A target that offers leucine-rich helices beside a stretch of loop, with charged and polar residues scattered through both, poses a mixed chemical problem. A binder has to cover the greasy side chains closely enough to exclude water, while leaving the polar groups either solvated or paired. Here that surface belongs to a DUF4224 domain-containing protein from Betaproteobacteria, and the binder is an antibody Fv.

Target sequence: MFLTAEEVRQLTNRVQRRAQAVVLNSLGVEHKIRPDGSIIVLRAHVEHLLGAGTPAYRQEREYEIDRSIM

Starting design: VH: EVQLVESGGGLVKPGGSLRLSCAASGFSFTFDYMHWVRQAPGKGLEWVSSILVISGTTYYADSVKGRFTISRDNSGNSLFLQMNSLRVEDTAVYYCARSGYVPIDGGFYYILANWGQGTLVTVSS VL: QSVLTQTPSASGTPGQRVTISCSGSRSNIGRGNVYWFQQFPGAAPQLLIYRNNERPSGVPARFSGSKSDTSASLAISGLRSEDEAHYYCAAYDSSVGGYVFGGGTKVTVL

Computed backbone of the complex, before any changes:
Amino acid sequence: MFLTAEEVRQLTNRVQRRAQAVVLNSLGVEHKIRPDGSIIVLRAHVEHLLGAGTPAYRQEREYEIDRSIM
Amino acid sequence: EVQLVESGGGLVKPGGSLRLSCAASGFSFTFDYMHWVRQAPGKGLEWVSSILVISGTTYYADSVKGRFTISRDNSGNSLFLQMNSLRVEDTAVYYCARSGYVPIDGGFYYILANWGQGTLVTVSS
Amino acid sequence: QSVLTQTPSASGTPGQRVTISCSGSRSNIGRGNVYWFQQFPGAAPQLLIYRNNERPSGVPARFSGSKSDTSASLAISGLRSEDEAHYYCAAYDSSVGGYVFGGGTKVTVL
Repeated sequence: MFLTAEEVRQLTNRVQRRAQAVVLNSLGVEHKIRPDGSIIVLRAHVEHLLGAGTPAYRQEREYEIDRSIM
Repeated sequence: EVQLVESGGGLVKPGGSLRLSCAASGFSFTFDYMHWVRQAPGKGLEWVSSILVISGTTYYADSVKGRFTISRDNSGNSLFLQMNSLRVEDTAVYYCARSGYVPIDGGFYYILANWGQGTLVTVSS
Repeated sequence: QSVLTQTPSASGTPGQRVTISCSGSRSNIGRGNVYWFQQFPGAAPQLLIYRNNERPSGVPARFSGSKSDTSASLAISGLRSEDEAHYYCAAYDSSVGGYVFGGGTKVTVL
């Protein structure tokens, strides 16, 4: 169903909800915010993003690109 | 502290089966890739199989396809390798290894960093 | 028959610099990051270098990595007796759909 609060912390490496949302946006992860400020992320969405024919070389390649523009 | 502990190795005859286990502690591997990597006595490292834990998507070296099955139990933080139709050339120390998810802006990054101590599988008549 | 080709052995006296080569292809080193692992006799491999030239916490600065095109290099400066081990390069390979390793380099301290 949804990621747990701990899983959102793992996915974003952030504790603060606003910071979590910033990271989710930069990763292209769709999410919603409840009235109490907690974050909703569908588990199936993350499973698709990580598993959709995106082998380890894609994420390593993107990491190299980020370093080159710095 | 991240720890990976393999078990289930032993002596088996050709054509036999073994099931290896790897217990992970000190972290949750939900977003990680987990691997089996083997090393024949006196030889180098050879990748065997991988799984993306959250989706269950699996990958196999050609030498083991159809004979080995990687799986996991997220609730128990455990990784498994079912080895069937074993051959003498499968004799090796089998390592459990982890590519930890790194949450960096702009992408999903992985670093192959953590290894268990290995479990010896001997396939001999 | 390793997919990545490594120098089989290297040696030096304490204080010297030792260099290990690793040759790959466009499907592995040419597309992605190189790892180096150190393995002492009877022990599991340990991460030494990731992302071509990055050291994890606790790895001394005398270990350095580099990558050019489809090849990679590990240098050990200020060689010490405790550096005597096997060293393996590794990379993800898009043709294999998994990680590939070099055959290993035995470093001997004389």

All structures, and all verdicts on whether a change helps or harms binding, are computed rather than measured. Numbering runs sequentially along each chain and follows no antibody scheme. Binder residues are marked VH or VL, and unmarked residues belong to the target.

At the outset, VH F31, VH L52, VH I54, VH Y101 and VH F108 lie against the target's helices, while VL Y92 rests on the loop at P55, A56 and Y57.

Step 1 combines VH S55K with VL G32Y, and the result scores above the starting design. The lysine in CDR-H2 grazes E47, as the serine did, and also G51. In CDR-L1, a faint contact with E60 gives way to equally light ones with Y57 and R58. The benefit may come from an accompanying shift in pose, which gives VH S28 a backbone hydrogen bond to Q10 and brings VH Y33 against T54 and VH Y110 against P55. Both substitutions enter the working design.

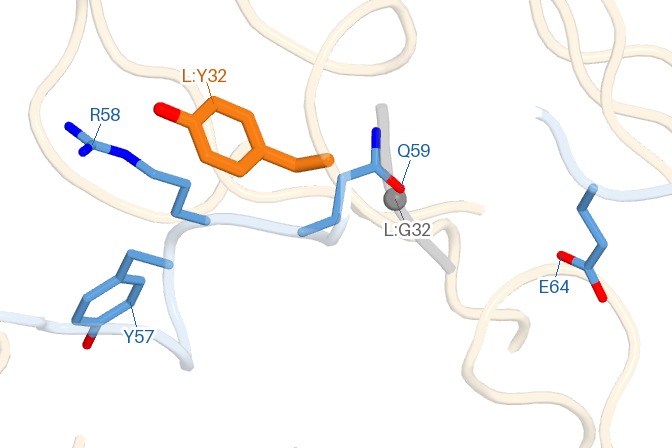
VL G32Y near Y57, R58 and Q59, with the old side chain in gray, the new one in orange and target residues in blue. Dashes in these pictures mark polar contacts in a single prediction; the text follows the consensus of the predictions, so the two can differ.

Step 2, VH Y101L with VH P103V, is predicted to impair binding and is dropped. The CDR-H3 tyrosine both touches L11 and hydrogen-bonds to its backbone. Leucine has no hydroxyl for that bond and settles against L50 instead. Valine keeps the proline's contact with L27 but loses T12, and as the pose moves, VH F108 leaves L49 and VH Y110 leaves P55.

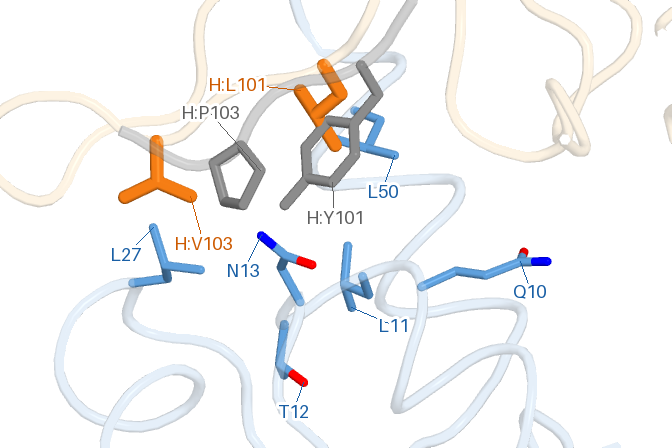
VH P103V and VH Y101L beside L11, T12, L27 and L50.

Step 3 tries VH S28H, VH Y33R and VL G30L, which together score far below the working design. Histidine preserves the backbone bond to Q10, while the leucine loses glycine's slight contact with Q59. Arginine exchanges the ring's packing against T54 for a hydrogen bond to the L50 backbone. The Fv shifts, losing contacts with V29 and P55 and a hydrogen bond from VL K67 to Q59, and the new bond apparently cannot compensate. None of the three is kept.

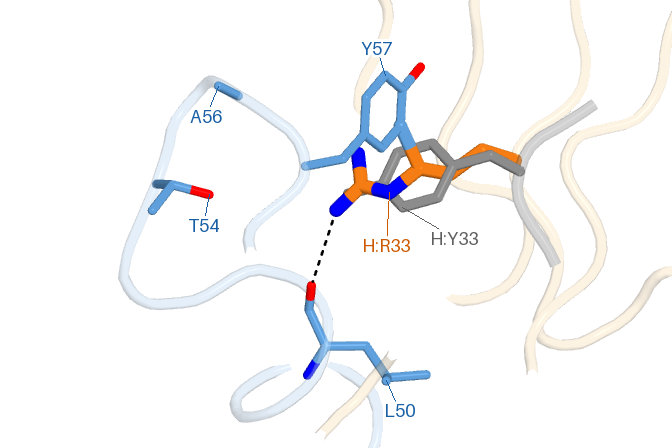
VH Y33R with L50, T54, A56 and Y57.

Step 4 introduces VH G100Q, VH Y110F and VL N33D, a set expected to enhance affinity. Phenylalanine sits against P55 as tyrosine did, suggesting that this contact needs no hydroxyl. VH Q100, like the glycine before it, has no lasting contact with the target. VL D33 gives up the asparagine's packing with Q59, and VL K67 loses its bond there, while VL Y92 gains T54. These contacts do not clearly explain the gain. All three substitutions are carried forward.

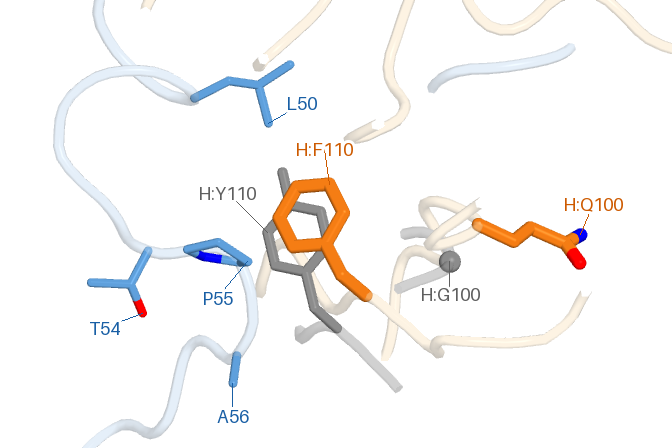
VH Y110F and VH G100Q, shown with L50, T54, P55 and A56.

Step 5 makes VH T30I, VH P103V and VH D105P, and the variant is superior by the score. Isoleucine skims E7, Q10 and R43 just as threonine did. Valine retains T12 and L27 but not N13. VH position 105 stays off the target, though proline might stiffen CDR-H3. Elsewhere, VH I54 gains R43, VH Y109 gains R58, and VH F108 trades L27 and V29 for Y57.

All three join the working design, whose model also shows VL D33 in a salt bridge with R58. Since VH P103V is tolerated here, losing the tyrosine is the likelier cause of the setback in step 2.

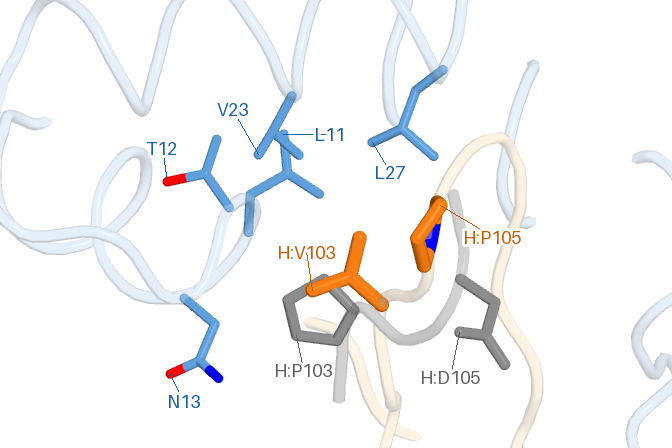
VH P103V and VH D105P, shown with T12, N13, V23 and L27.

Step 6, with VH Y33P, VH I54A and VH F110E, is predicted to bind far worse. No reliable pose emerges, so only the old contacts can guide an explanation. The two rings cover T54 and P55 between them, and the isoleucine spans R43, V46 and E47. Removing so much nonpolar surface while placing a carboxylate near P55 plausibly weakens both sides of the interface. The working design stands.

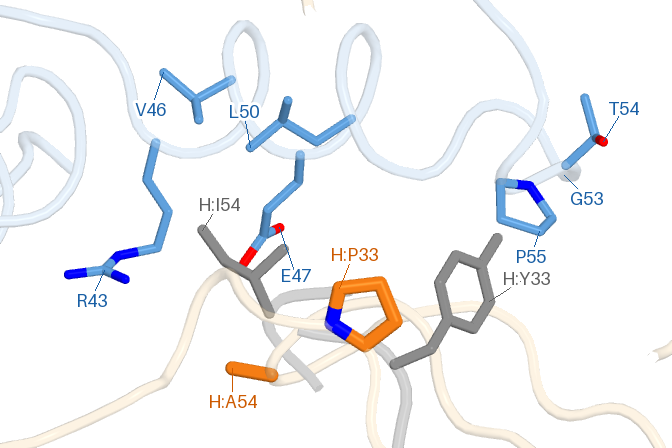
VH I54A and VH Y33P with R43, V46, E47, T54 and P55.

Step 7 brings in VH Y101I, VH V103A and VH G106L. The variant is far inferior by the score and is set aside. Isoleucine holds L50 but loses both the packing and the hydrogen bond at L11. The shorter alanine keeps L27 without T12, and leucine brushes E62 where glycine brushed S26. In the altered pose, VH F108 moves from L49 onto L11 and L27, but its ring cannot replace a hydrogen bond.

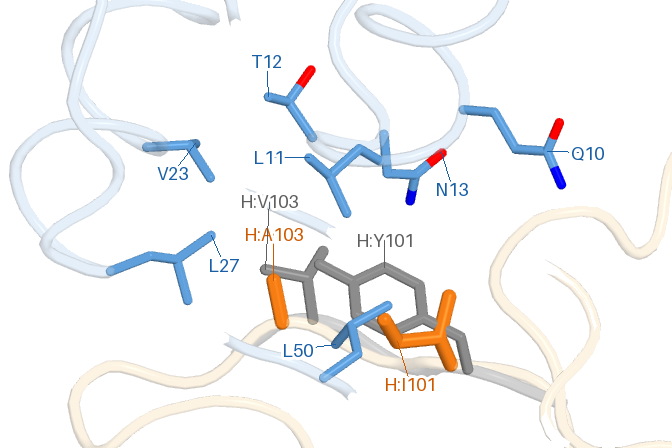
VH V103A and VH Y101I near L11, T12, L27 and L50.

Step 8 installs two methionines, VH L52M and VH F108M, and is expected to reduce affinity sharply. The first keeps L50 and adds G51, while the second keeps L49 and L50 and swaps Y57 for L27. Nearby, VH I54 loses R43 and V46, and VH K55 loses E47. Methionine is hydrophobic but flexible, so this patch may require a particular shape as well as grease. Neither substitution is retained.

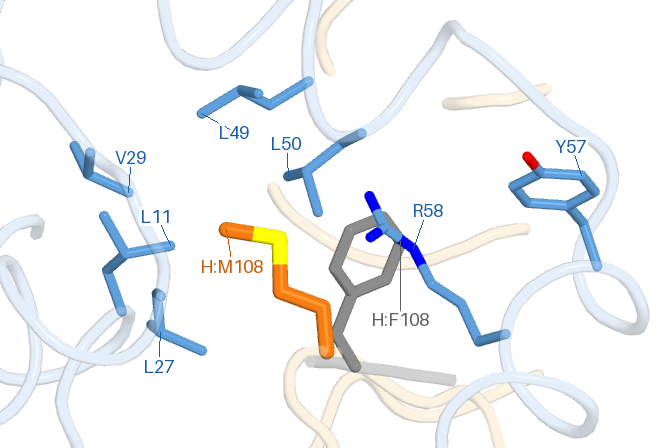
VH F108M among L27, L49, L50 and Y57.

Step 9 consists of VH Q100K, VH G107Y and VL Y92S, and it scores below the working design, which stays unchanged. The lysine remains off the target, and the new tyrosine adds only glancing contacts with E60 and Y63. Serine hydrogen-bonds to the A56 backbone and touches A56 and Y57, but gives up the ring's coverage of T54 and P55. The shifted Fv gains a backbone bond from VL R31 to R61 while losing VH ring contacts with T54, Y57 and R58. Along this loop, added hydrogen bonds seem a poor exchange for aromatic packing.

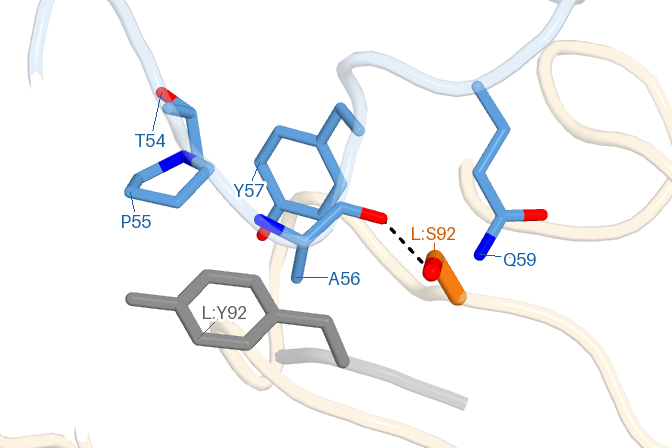
VL Y92S beside T54, P55, A56 and Y57.

Step 10 pairs VH F31G with VH F110I and is predicted to impair binding severely. The variant cannot be placed on the target with confidence and is discarded. VH F31 in CDR-H1 nestles among L3, E7, Q10, L11, V46 and L50, bridging distant parts of the target sequence. Glycine would leave that space empty, although the simultaneous loss of the ring at P55 may also matter.

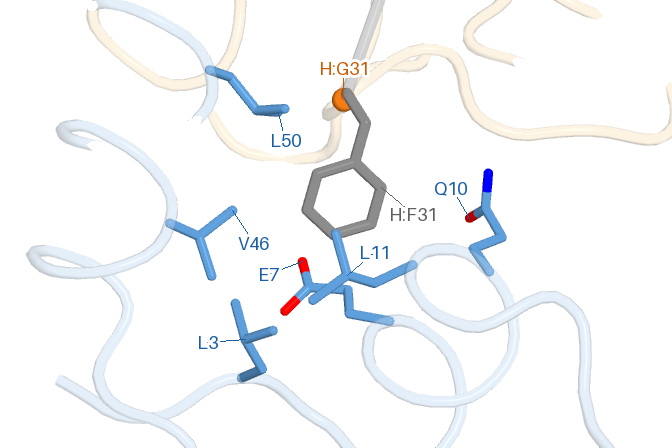
VH F31G, overlaid on the working design's pose, with L3, E7, Q10, L11, V46 and L50.

Step 11 tests VH F31S, VH Y101K and VH F108Y, scoring far below the working design. Again the binding geometry is uncertain, and nothing is kept. All three original rings touch L50, and two also touch L11. Each replacement adds a hydroxyl or a charge, which would probably be costly to strip of water against these leucines.

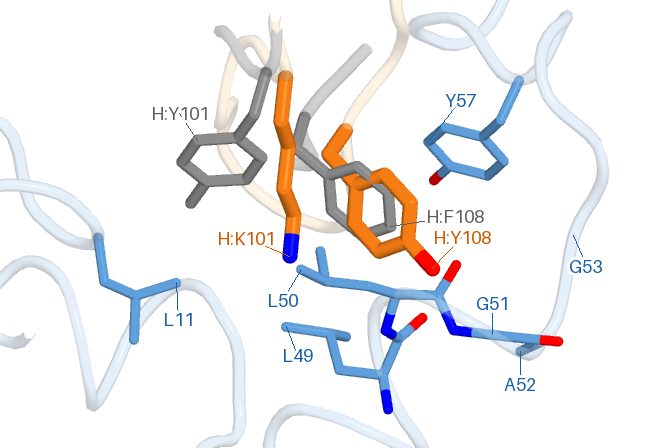
VH F108Y and VH Y101K, superimposed on the working design's pose, near L11, L49, L50 and Y57.

Step 12 applies VH I54W, VL D33S and VL Y92F, and the variant is predicted to bind much worse. Tryptophan keeps the isoleucine's partners, adds L3, E7 and L50, and hydrogen-bonds to the R43 backbone. But the pose moves, VH F31 loses L3 and VH S28 loses its bond to Q10, hinting that the large ring crowds its neighbors. Meanwhile, serine forfeits the R58 salt bridge, and VL F92 holds A56 without T54 or P55. The set is rejected, showing that one residue can gain contacts while the whole interface suffers.

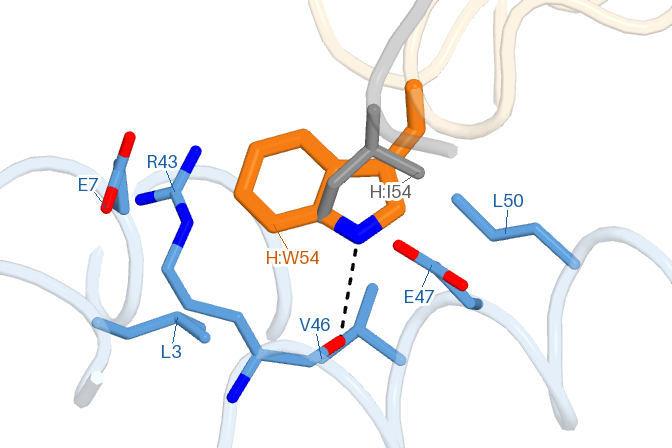
VH I54W with L3, E7, R43, V46, E47 and L50.

Step 13 groups VH Y33L, VH F110L and VL Y99Q, a combination that is inferior by the score and goes no further. VH L33 keeps P55 but loses T54, VH L110 moves from P55 to Y57, and glutamine drops the tyrosine's faint contacts with P55 and A56. The rearranged complex brings VH Y59 onto P55 but lacks the R58 salt bridge. Flat aromatic faces often stack well on proline, and leucine may be a poorer match.

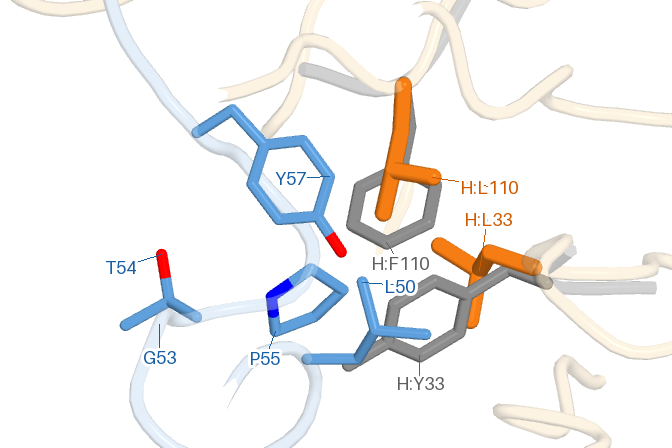
VH Y33L and VH F110L around T54, P55 and Y57.

Step 14 makes VH Y33W, VH I54V and VH Y101N, with a large drop in expected affinity. Tryptophan still covers T54 and P55, but valine retains only E47. Asparagine merely grazes L11 and L50 and appears too short to make the tyrosine's hydrogen bond. The pose adjusts, adding a backbone bond between VH G106 and S26 while losing the T12 contact and the R58 salt bridge. The working design is unchanged.

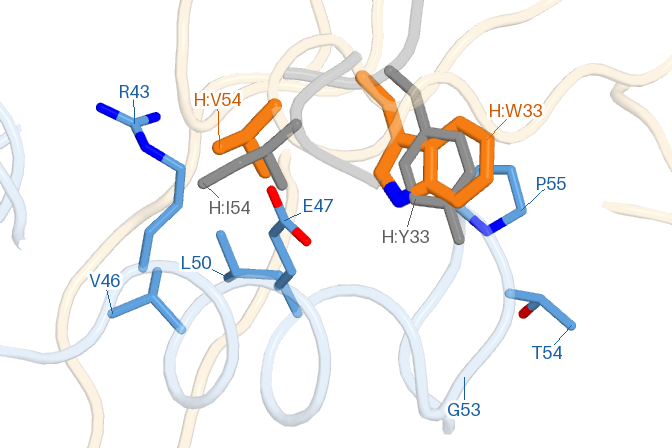
VH Y33W and VH I54V alongside R43, V46, E47, T54 and P55.

Step 15, comprising VH Y101M, VH G106R and VH F108I, scores far below the working design and is not adopted. Methionine touches L11 but supplies neither the hydrogen bond nor the L50 contact. Isoleucine keeps L49 and L50 without reaching Y57, and arginine adds only marginal contacts with R58 and Y63. The T12 contact and R58 salt bridge disappear as well. As in step 8, nonaromatic side chains seem to do only part of a ring's job.

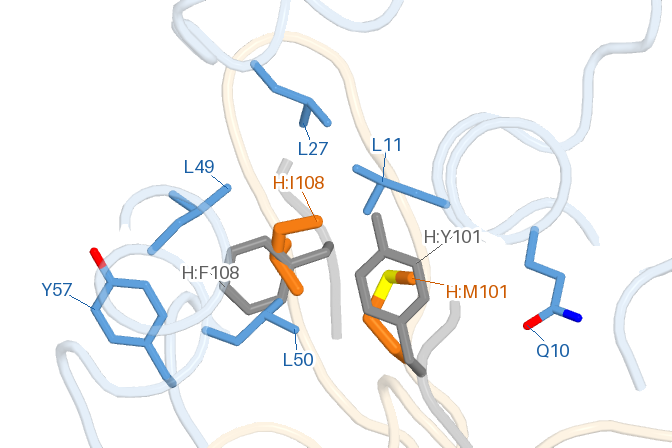
VH F108I and VH Y101M with L11, L49, L50 and Y57.

Step 16 combines VH Y33N, VH F108M and VH Y109V. This variant is predicted to bind far worse and is left behind. It yields no dependable pose from which to read new contacts. The three original rings together cover L49, L50, T54, P55, Y57 and R58, so their removal probably loosens the hold on both the helix end and the loop that follows.

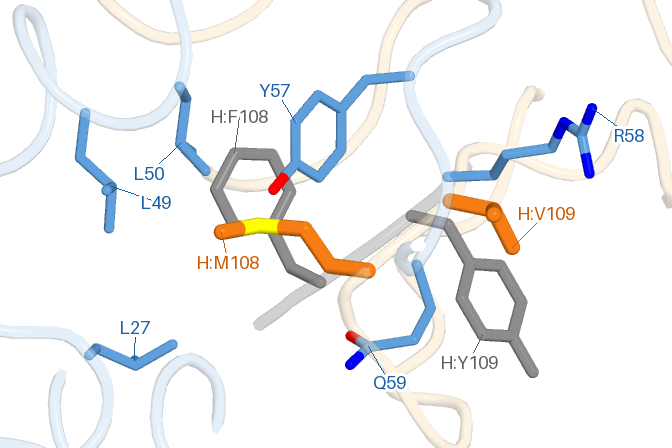
VH F108M and VH Y109V, placed on the working design's pose, with L49, L50, Y57 and R58.

Step 17 pairs VH Y109F with VL Y92M and is expected to reduce affinity, so neither is kept. Phenylalanine fails to maintain the tyrosine's contact with R58, and methionine holds P55 and A56 but loses T54. As the pose changes, VH F108 leaves Y57 and the VL D33 salt bridge breaks. A weaker grip on the loop is a reasonable explanation, though the two substitutions' effects cannot be separated.

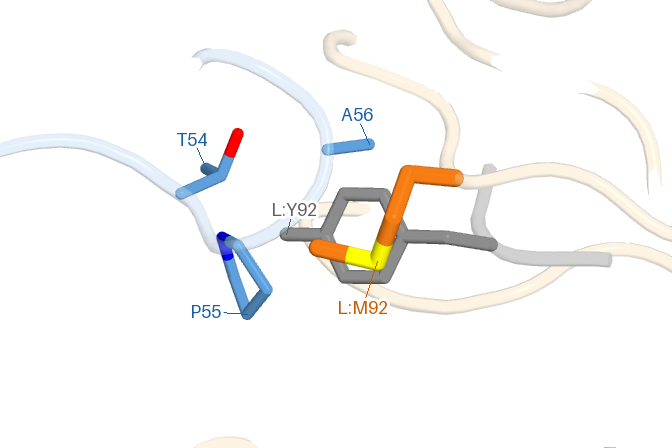
VL Y92M next to T54, P55 and A56.

The best design overall is the one reached in step 5, which scores far above the start and has a confidently predicted interface. It carries T30I, S55K, G100Q, P103V, D105P and Y110F in VH, and G32Y and N33D in VL.

Final design: VH: EVQLVESGGGLVKPGGSLRLSCAASGFSFIFDYMHWVRQAPGKGLEWVSSILVIKGTTYYADSVKGRFTISRDNSGNSLFLQMNSLRVEDTAVYYCARSQYVVIPGGFYFILANWGQGTLVTVSS VL: QSVLTQTPSASGTPGQRVTISCSGSRSNIGRYDVYWFQQFPGAAPQLLIYRNNERPSGVPARFSGSKSDTSASLAISGLRSEDEAHYYCAAYDSSVGGYVFGGGTKVTVL

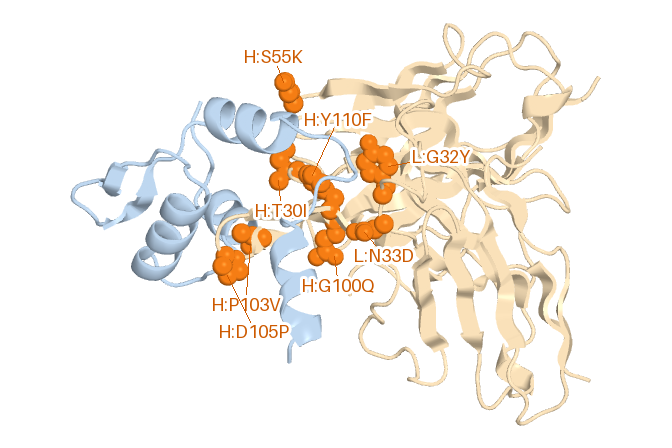
The whole final complex, with the target in pale blue, the binder in pale orange and side chains that differ from the start as orange spheres.

On the helical side of this target, the predictions favor an aromatic core: VH F31 among L3, L11, V46 and L50, VH F108 across L49, L50 and Y57, and VH Y101 combining a ring with a hydrogen bond to the L11 backbone. Medium-sized aliphatic side chains complete the fit, with VH L52 on L50, VH I54 on R43, V46 and E47, and VH V103 on T12 and L27. Along the loop, they favor rings at VH 33, VH 110 and VL 92 around P55, with VH Y109 and an acidic VL D33 meeting R58.

Because the substitutions come in groups, these preferences are inferences from recurring patterns. The predictions argue against shrinking the core rings, replacing them with aliphatic or charged side chains, or accepting a new hydrogen bond at the expense of established packing. They favor keeping the aromatic core intact and making changes around its rim.